# Reading the interface between a nanobody and a bacterial cyclase

The target is a cyclase, or possibly one domain of it, from a Verrucomicrobiota bacterium.

Target sequence: MTHLAAALKQRQKGDQSIMYILIRHKVTDFAKWKSVYHEHLPARQKAGLKEVHLLRNTENPNEVILLFSVEDLDKAQAFAASDDLRQAMQRAGVSDKPDVYFLE

Starting nanobody: QVQLVESGGGMVQPGGSLRLSCAASGFRFRYYPMSWVRRAPGKGPEWVSTISAFGSFKYYADSVKGRFTISRDNAKNTLYLQMNSLKPEDTALYYCARADIFGGDHFDFDYWGQGTQVTVSS

In silico complex, binder last:
């Protein structure tokens, strides 16, 4: 690795912040939701979203909390706005409006 | 607190142009998709355009495609709408809004500005 290439790589690392999206929503049936969620993995991968945690509320197991790491915020936002996701959420039985937090 | 302040409205003849600006403060502007929404006299809100956090994706209502251009400058925390080939039907109060983008072609908005008036008439 040349001195210039090493300097550019180190500068790029110093400027990057880790981005996350946290999502909370309720579902009508977790097992049904999980099946659709699993089948929809390629769409999340294309949007640069990687699952960090999939969590369930112990007092309401149909309340799901997801933490994703984000490769590209624009791609994640385009995915969030897509008809594909909207239809997948309908099939999955998402039953309330998701809360969404952009985190660093 | 979240603040969105629109400017750049005015009176213009049909076929004219205007550029709207929206100054954002009180939140991390660069992480949020942003929208323009308008309200014509006697009508409810109409979504106009949405832009992703870094501008790679831009969405427009059919009524404005090809005439309006949304943009943003994250260094200045500012949202823009360039409006060309204006028509009397574009007469409205134009709002800057922070978009809640779940739902495809139907956007919700959690914060709004006060609006800037655009009037297109002879």
């Amino acid at each position: 690795m040349t001195h210039l290439a090493a300097a550019l790589k180190q500068r790029q690392k110093g400027d990057q912040s880790i981005m996350y999206i946290l999502i909370r929503h309720k579902v009508t049936d977790f097992a049904k939701w999980k099946s659709v969620y699993h089948e929809h993995l390629p769409a999340r991968q294309k949007a640069g979203l990687k699952e960090v945690h999939l969590l369930r509320n112990t007092e309401n197991p149909n309340e799901v909390i997801l933490l994703f790491s984000v490769e590209d915020l624009d791609k994640a936002q385009a995915f969030a706005a897509s008809d594909d996701l909207r239809q997948a959420m309908q099939r999955a039985g998402v039953s309330d409006k998701p809360d969404v937090y952009f985190l660093e | 607190q979240v603040q969105l302040v629109e400017s750049g409205g005015g009176m213009v003849q049909p076929g004219g142009s205007l550029r709207l600006s929206c100054a954002a403060s009180g939140f991390r502007f660069r992480y949020y998709p942003m929208s323009w929404v308008r309200r014509a006299p006697g009508k409810g809100p109409e979504w106009v355009s949405t832009i992703s956090a870094f501008g790679s994706f831009k969405y427009y209502a059919d009524s404005v495609k090809g005439r309006f251009t949304i943009s943003r400058d994250n260094a200045k925390n500012t949202l823009y709408l360039q409006m060309n080939s204006l028509k009397p039907e574009d007469t409205a109060l134009y709002y800057c809004a922070r978009a809640d983008i779940f739902g495809g072609d139907h956007f919700d908005f959690d914060y709004w500005g006060q609006g800037t008036q655009v009037t297109v008439s002879s």

The 122-residue nanobody sits against the target with all three CDR loops. CDR2, from Ser52 to Phe57, wraps around target Asp74 near the start of a helix. In CDR1, Tyr31 lies against target Met19, Leu73 and Glu104, while Arg28 forms a salt bridge with that glutamate. CDR3 places Phe102 among target Ile23, Leu85, Met89, Pro98 and Val100, and pairs Asp100 and Asp108 with target Lys97.

Numbering is sequential along each chain and follows no antibody scheme. All structures and binding outcomes here are computed predictions, not measurements. Each round mutates the best design so far, the parent sequence.

## Round 1: Tyr32Ser + Phe54Tyr

With Tyr32Ser + Phe54Tyr in place, predicted binding is far weaker than for the parent sequence. Tyr54 keeps the phenylalanine's contacts with target Leu73 and Asp74, but Ser32 gives up the tyrosine's packing against target Phe102. CDR3 also loses contacts with target Met89 and Lys97, although binder Arg30 gains a salt bridge to target Glu104. The missing ring at 32 looks the likelier culprit.

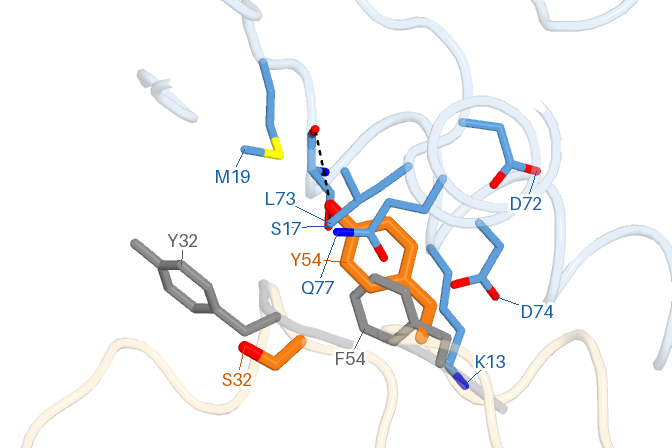
Tyr32Ser + Phe54Tyr near target Met19, Leu73, Asp74 and Gln77, with old side chains gray, new ones orange and target residues blue. Each close-up shows one of several predicted models, with close polar atoms joined by dashes; only those that persist from model to model count as bonds in the text.

## Round 2: Ser52Thr

Here's what Ser52Thr does to this binder: it raises predicted affinity. Threonine keeps serine's hydrogen bond and packing with target Asp74 and also reaches target Gln77. Its extra methyl group probably fills a little space without displacing the hydroxyl. Thr52 joins the parent sequence.

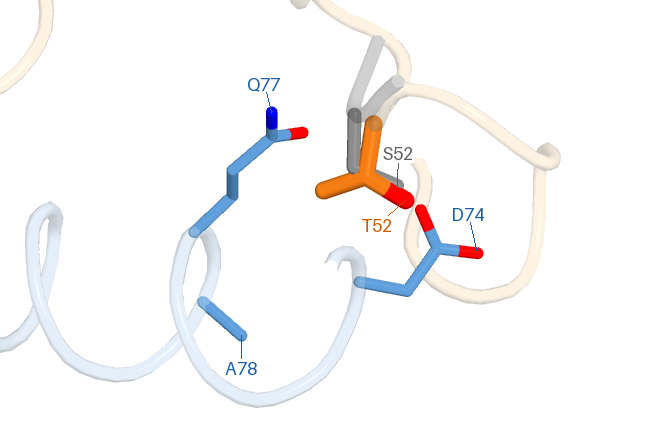
Ser52Thr beside target Asp74, Gln77 and Ala78.

## Round 3: Tyr31Asp + Thr52Glu

Tyr31Asp + Thr52Glu on this target is a probable impairment, and a large one. The variant cannot be placed reliably, so there are no new contacts to read. In the parent, Tyr31 hydrogen-bonds to target Glu104 and Thr52 to target Asp74, so each new carboxylate would plausibly face a like charge.

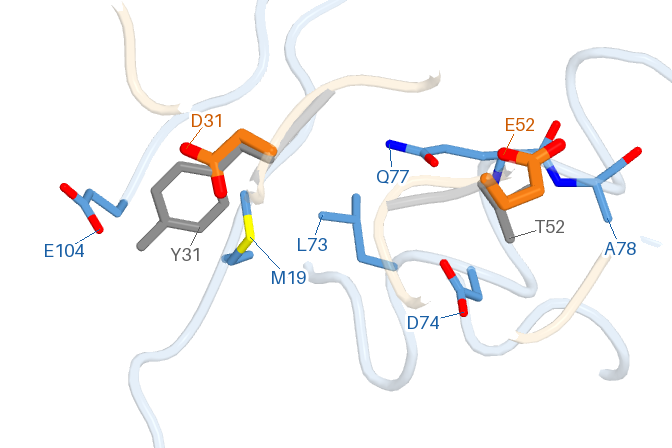
Tyr31Asp + Thr52Glu laid onto the earlier pose, near target Met19, Asp74 and Glu104.

## Round 4: Ala53Ser

With Ala53Ser in place, modelled binding is about the same as the parent's. Serine preserves the packing on target Leu73 and the backbone hydrogen bonds, and adds a hydrogen bond to target Gln77. That bond may only repay the cost of taking the hydroxyl out of water. Ala53 stays.

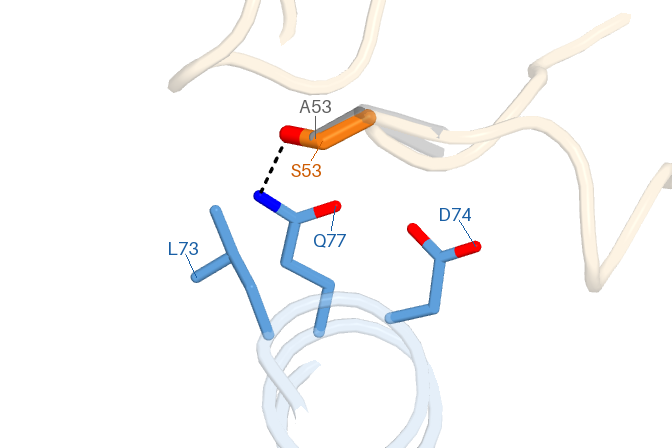
Ala53Ser beside target Leu73, Asp74 and Gln77.

## Round 5: Tyr31Leu + Asp105Pro

Tyr31Leu + Asp105Pro leaves this binder's predicted affinity essentially unchanged. Leu31 holds on to target Met19 and the backbone bond to Gln77 but lets go of Leu73 and Glu104. Pro105 removes a negative charge near target Asp83 and rests on Ala81. A loss and a gain may be cancelling, or both may be small; neither mutation is kept.

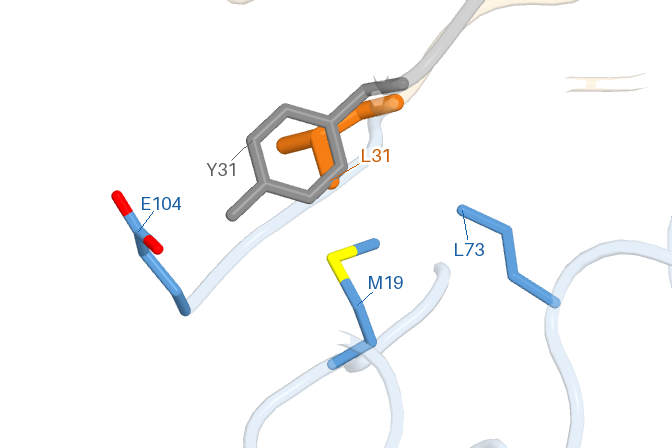
Tyr31Leu among target Met19, Leu73 and Glu104.

## Round 6: Pro33Met

Pro33Met is a probable wash for predicted binding. Methionine leans on target Gln77 just as proline does, and binder Asp105 picks up a contact with target Arg86. The longer side chain finds no new partner of its own, and the parent keeps Pro33.

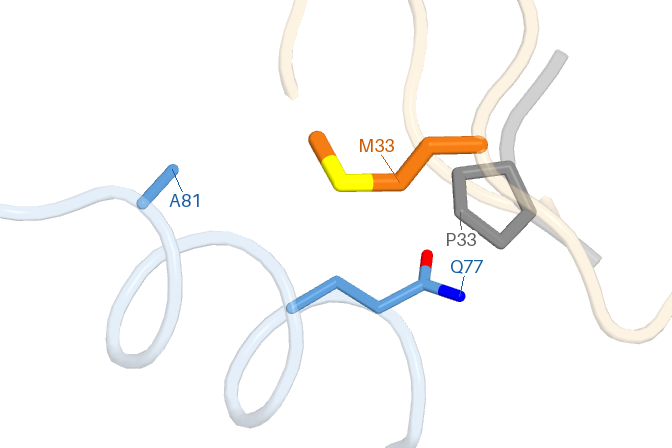
Pro33Met near target Gln77 and Ala81.

## Round 7: Phe54Tyr + Gly104Leu

With Phe54Tyr + Gly104Leu, computed binding roughly matches the parent's, and neither is adopted. Tyr54 repeats the contacts with target Leu73 and Asp74. Binder Gly104 skims target Ala80 to Asp83 and Arg86, whereas leucine only brushes Arg86, apparently finding nowhere to bury itself.

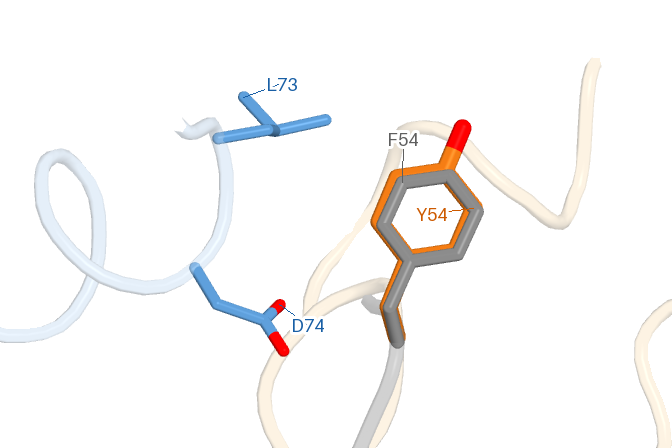
Phe54Tyr against target Leu73 and Asp74.

## Round 8: Phe54Tyr

Here's what Phe54Tyr does alone: it leaves predicted affinity about where it was. The ring still lies on target Leu73 and the backbone still bonds to target Asp74, though packing on that aspartate drops away. Phe54 stays. This tolerance points to Tyr32Ser as the trouble in round 1, albeit on a slightly different parent.

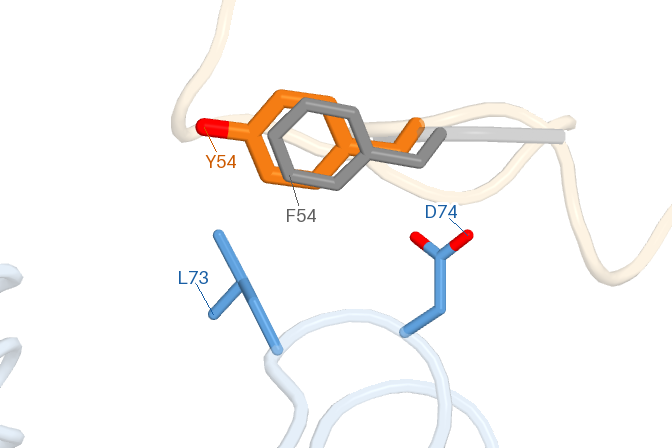
Phe54Tyr alone, beside target Leu73 and Asp74.

## Round 9: Asp100Arg + Asp105Pro

Asp100Arg + Asp105Pro on this target is a probable improvement in modelled binding. Arg100 gives up the aspartate's salt bridge to target Lys97 and hovers by Pro98, Asp99 and Val100. Pro105 only grazes target Ala81 and Arg86, but removes the like charge near Asp83. Elsewhere, binder Arg30 pairs with target Asp15, and binder Ile101 gains packing on target Ala81.

A less acidic CDR3 may suit a surface bearing these aspartates, though neither mutation is tested alone. Both enter the parent sequence.

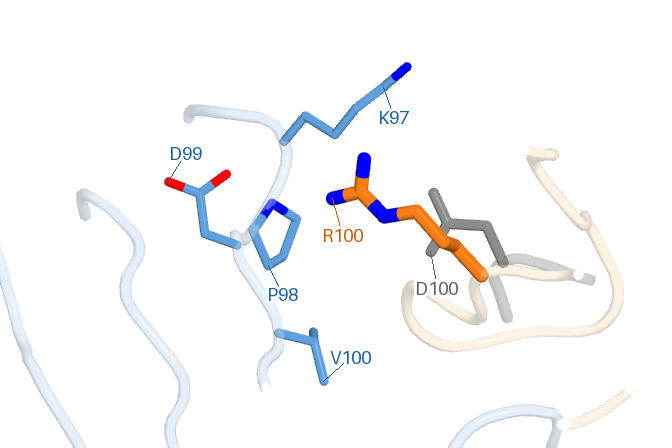
Asp100Arg alongside target Lys97, Pro98, Asp99 and Val100.

## Round 10: Arg28Thr

With Arg28Thr in place, binding is expected to be about the same. The salt bridge to target Glu104 disappears, and threonine makes no lasting contact. The bridge seems to be worth little, as is common where water competes for the charges. The parent retains Arg28.

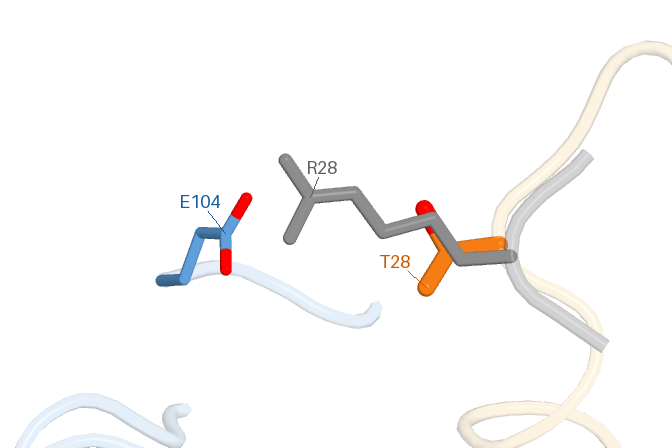
Arg28Thr near target Glu104.

## Round 11: Phe57Asn + Gly103Ile

Phe57Asn + Gly103Ile sharply lowers this binder's predicted affinity. Phe57 covers target Asp74, Lys75 and Ala78, a surface that asparagine scarcely reaches. Ile103 loses glycine's main-chain hydrogen bond to target Ala80 with no stable replacement, and binder Ile101 comes off target Ala81. Both loops lose contacts, so the blame cannot be divided.

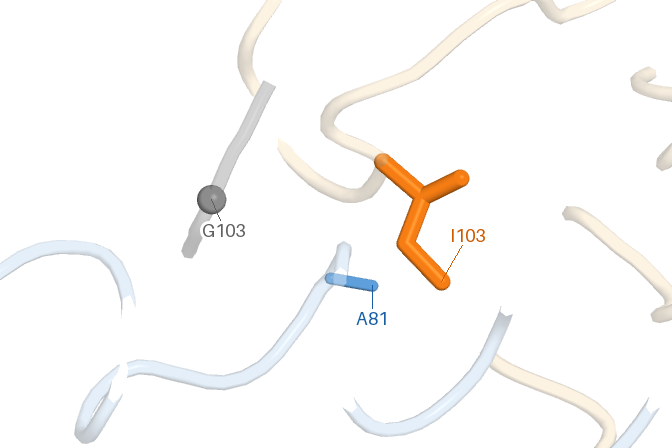
Gly103Ile near target Ala81, with the old binder laid onto the new pose.

## Round 12: Thr52His + Gly103Trp

For Thr52His + Gly103Trp, the prediction is a severe impairment. His52 touches target Gln77 and Ala78 but abandons Asp74, hydrogen bond included. Trp103 trades the main-chain bond to target Ala80 for packing on Leu85, Met89 and Pro98, and binder Arg30 loses its salt bridge. The added hydrophobic contact apparently cannot cover these losses.

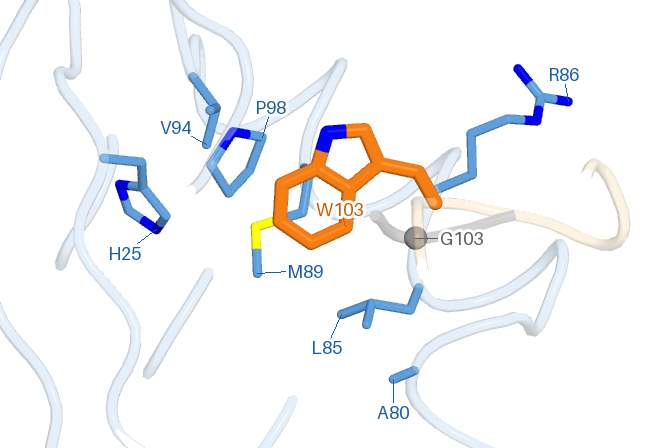
Gly103Trp among target Ala80, Leu85, Met89 and Pro98.

## Round 13: Phe54Pro + Gly55Arg

With Phe54Pro + Gly55Arg, modelled binding is far weaker than the parent's. Pro54 contacts target Leu73 and Asp74, but proline has no amide hydrogen, and the backbone bond to Asp74 goes. Arg55 keeps its own. Binder Thr52 and Ala53 lose packing on target Asp74 and Leu73 respectively, and binder Arg30 loses its bridge. Either mutation could be distorting the CDR2 turn.

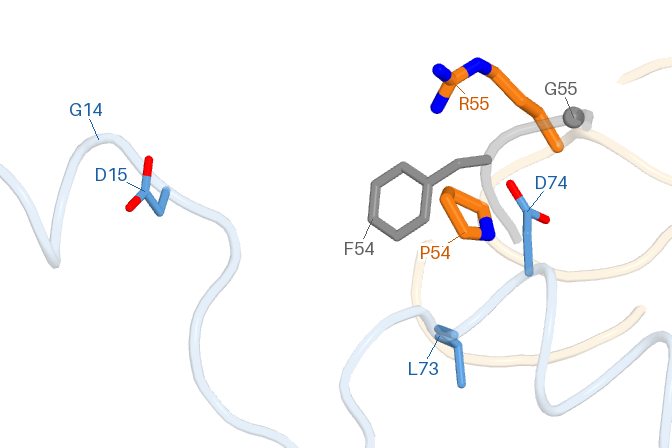
Phe54Pro + Gly55Arg near target Asp15, Leu73 and Asp74.

## Round 14: Pro33Ser

Here's what Pro33Ser does: it lowers predicted affinity. Serine hardly meets target Gln77, where proline packs, while binder Tyr31 and Arg30 part from target Met19 and Asp15 respectively. Since methionine is tolerated here, lost nonpolar contact is a better explanation than lost proline rigidity.

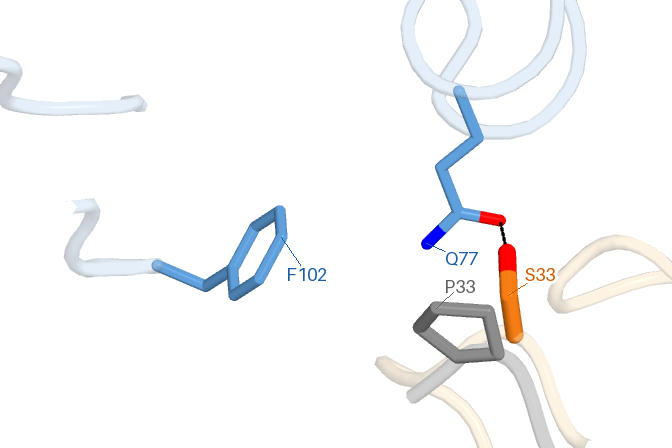
Pro33Ser near target Gln77 and Phe102.

## Round 15: Thr52Asn + Gly104Lys

Thr52Asn + Gly104Lys on this target is a probable large setback for binding. No dependable pose emerges, so contacts cannot explain it. At stake are Thr52's hold on target Asp74 and Gln77, and the main-chain bonds that binder Gly104 now makes with target Ala80 and Ser82.

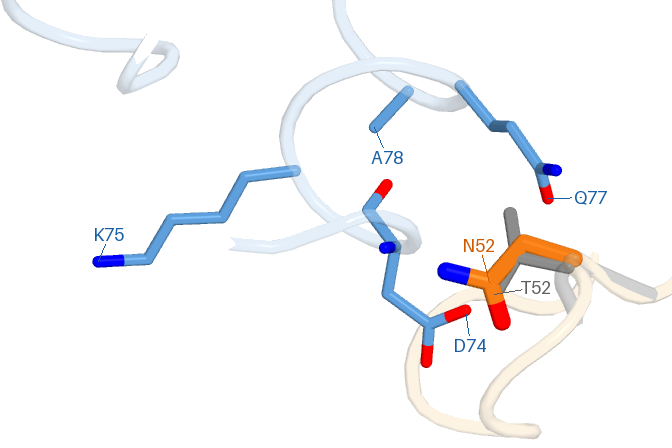
Thr52Asn laid onto the earlier pose, beside target Asp74, Lys75, Gln77 and Ala78.

## Round 16: Ile101Met + Gly103Ile

With Ile101Met + Gly103Ile in place, computed binding is weaker than the parent's. Residue 101 moves from target Ala80 and Ala81 to Pro98 and Val100. Ile103 meets target Arg86 but lacks the main-chain bond to Ala80, and binder Arg30 again loses its bridge. CDR3 seems to settle into a less favorable arrangement.

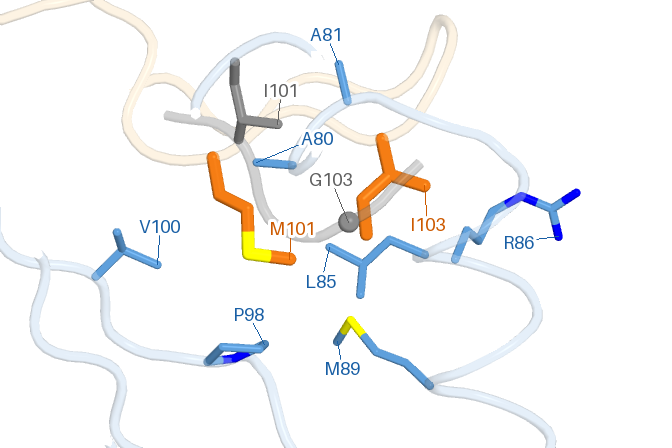
Ile101Met + Gly103Ile among target Ala80, Ala81, Arg86, Pro98 and Val100.

## Round 17: Phe57Tyr + Phe102Trp

Phe57Tyr + Phe102Trp raises this binder's predicted affinity. In the current parent, binder Phe102 rests only on target Lys97 and Pro98. Tryptophan reaches into a hydrophobic pocket lined by target Ile23, Leu49, Phe68, Phe79, Ala80, Leu85, Met89, Pro98 and Val100. Tyr57 keeps target Asp74 and Ala78 but releases Lys75. Binder Arg100 gains a salt bridge to target Asp99, while binder Arg30 loses its own.

Burying the larger indole is the likeliest source of the gain, although no variant separates the mutations. Both are carried forward.

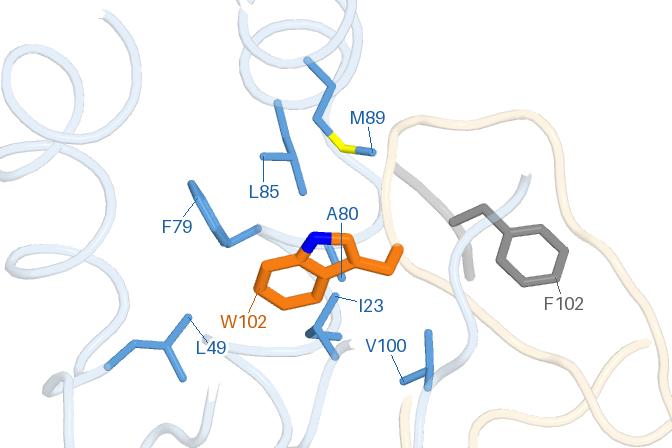
Phe102Trp among target Ile23, Leu49, Phe79, Leu85, Met89 and Val100.

## Round 18: Thr52Tyr + Tyr57Trp

For Thr52Tyr + Tyr57Trp, the prediction is a major impairment. Trp57 keeps target Asp74 and Ala78 and regains Lys75. Tyr52, like histidine before it, lies on target Gln77 and Ala78 and forfeits the hydrogen bond to Asp74. That makes position 52 the stronger suspect, though two bulky rings may also crowd the loop.

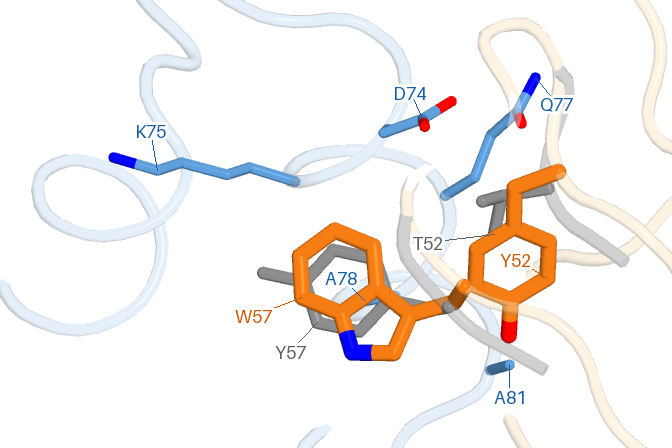
Thr52Tyr + Tyr57Trp along target Asp74, Lys75, Gln77 and Ala78.

## The resulting design

The best design is that of round 17, carrying Ser52Thr + Phe57Tyr + Asp100Arg + Phe102Trp + Asp105Pro. It is predicted to bind far better than the starting nanobody, and its interface is modelled with confidence.

Final sequence: QVQLVESGGGMVQPGGSLRLSCAASGFRFRYYPMSWVRRAPGKGPEWVSTITAFGSYKYYADSVKGRFTISRDNAKNTLYLQMNSLKPEDTALYYCARARIWGGPHFDFDYWGQGTQVTVSS

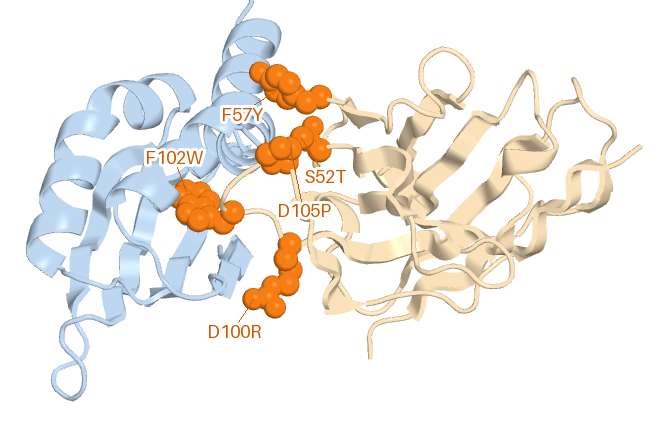
The whole final complex, with the target pale blue, the binder pale orange and side chains that differ from the start as orange spheres.

## What this target wants from a binder

The predictions favor a compact CDR2 that surrounds target Asp74 with hydrogen bonds, from the backbone of binder residues 53 to 56 and the hydroxyls of Thr52 and Ser56. Threonine is the best residue tried at 52. Every variant with glutamate, histidine, asparagine or tyrosine there fares far worse, as does the one with proline at 54, though each carries a second mutation. Phenylalanine or tyrosine suits binder positions 54 and 57.

In CDR3, they favor a large aromatic at 102, with tryptophan filling the target's hydrophobic pocket, flanked by Ile101 and a Gly103 whose backbone bonds to target Ala80. All the pairs that add bulk at 103 lose ground. Arg100 together with Pro105 is preferred to aspartates near target Asp99 and Asp83.

In CDR1, they favor keeping the ring at 32 against target Phe102 and a nonpolar residue at 33 against target Gln77. Tyrosine, or perhaps leucine, serves at 31, where an acid is probably best avoided. Extra hydroxyls at binder positions 53 and 54, and the salt bridge from Arg28, make little predicted difference.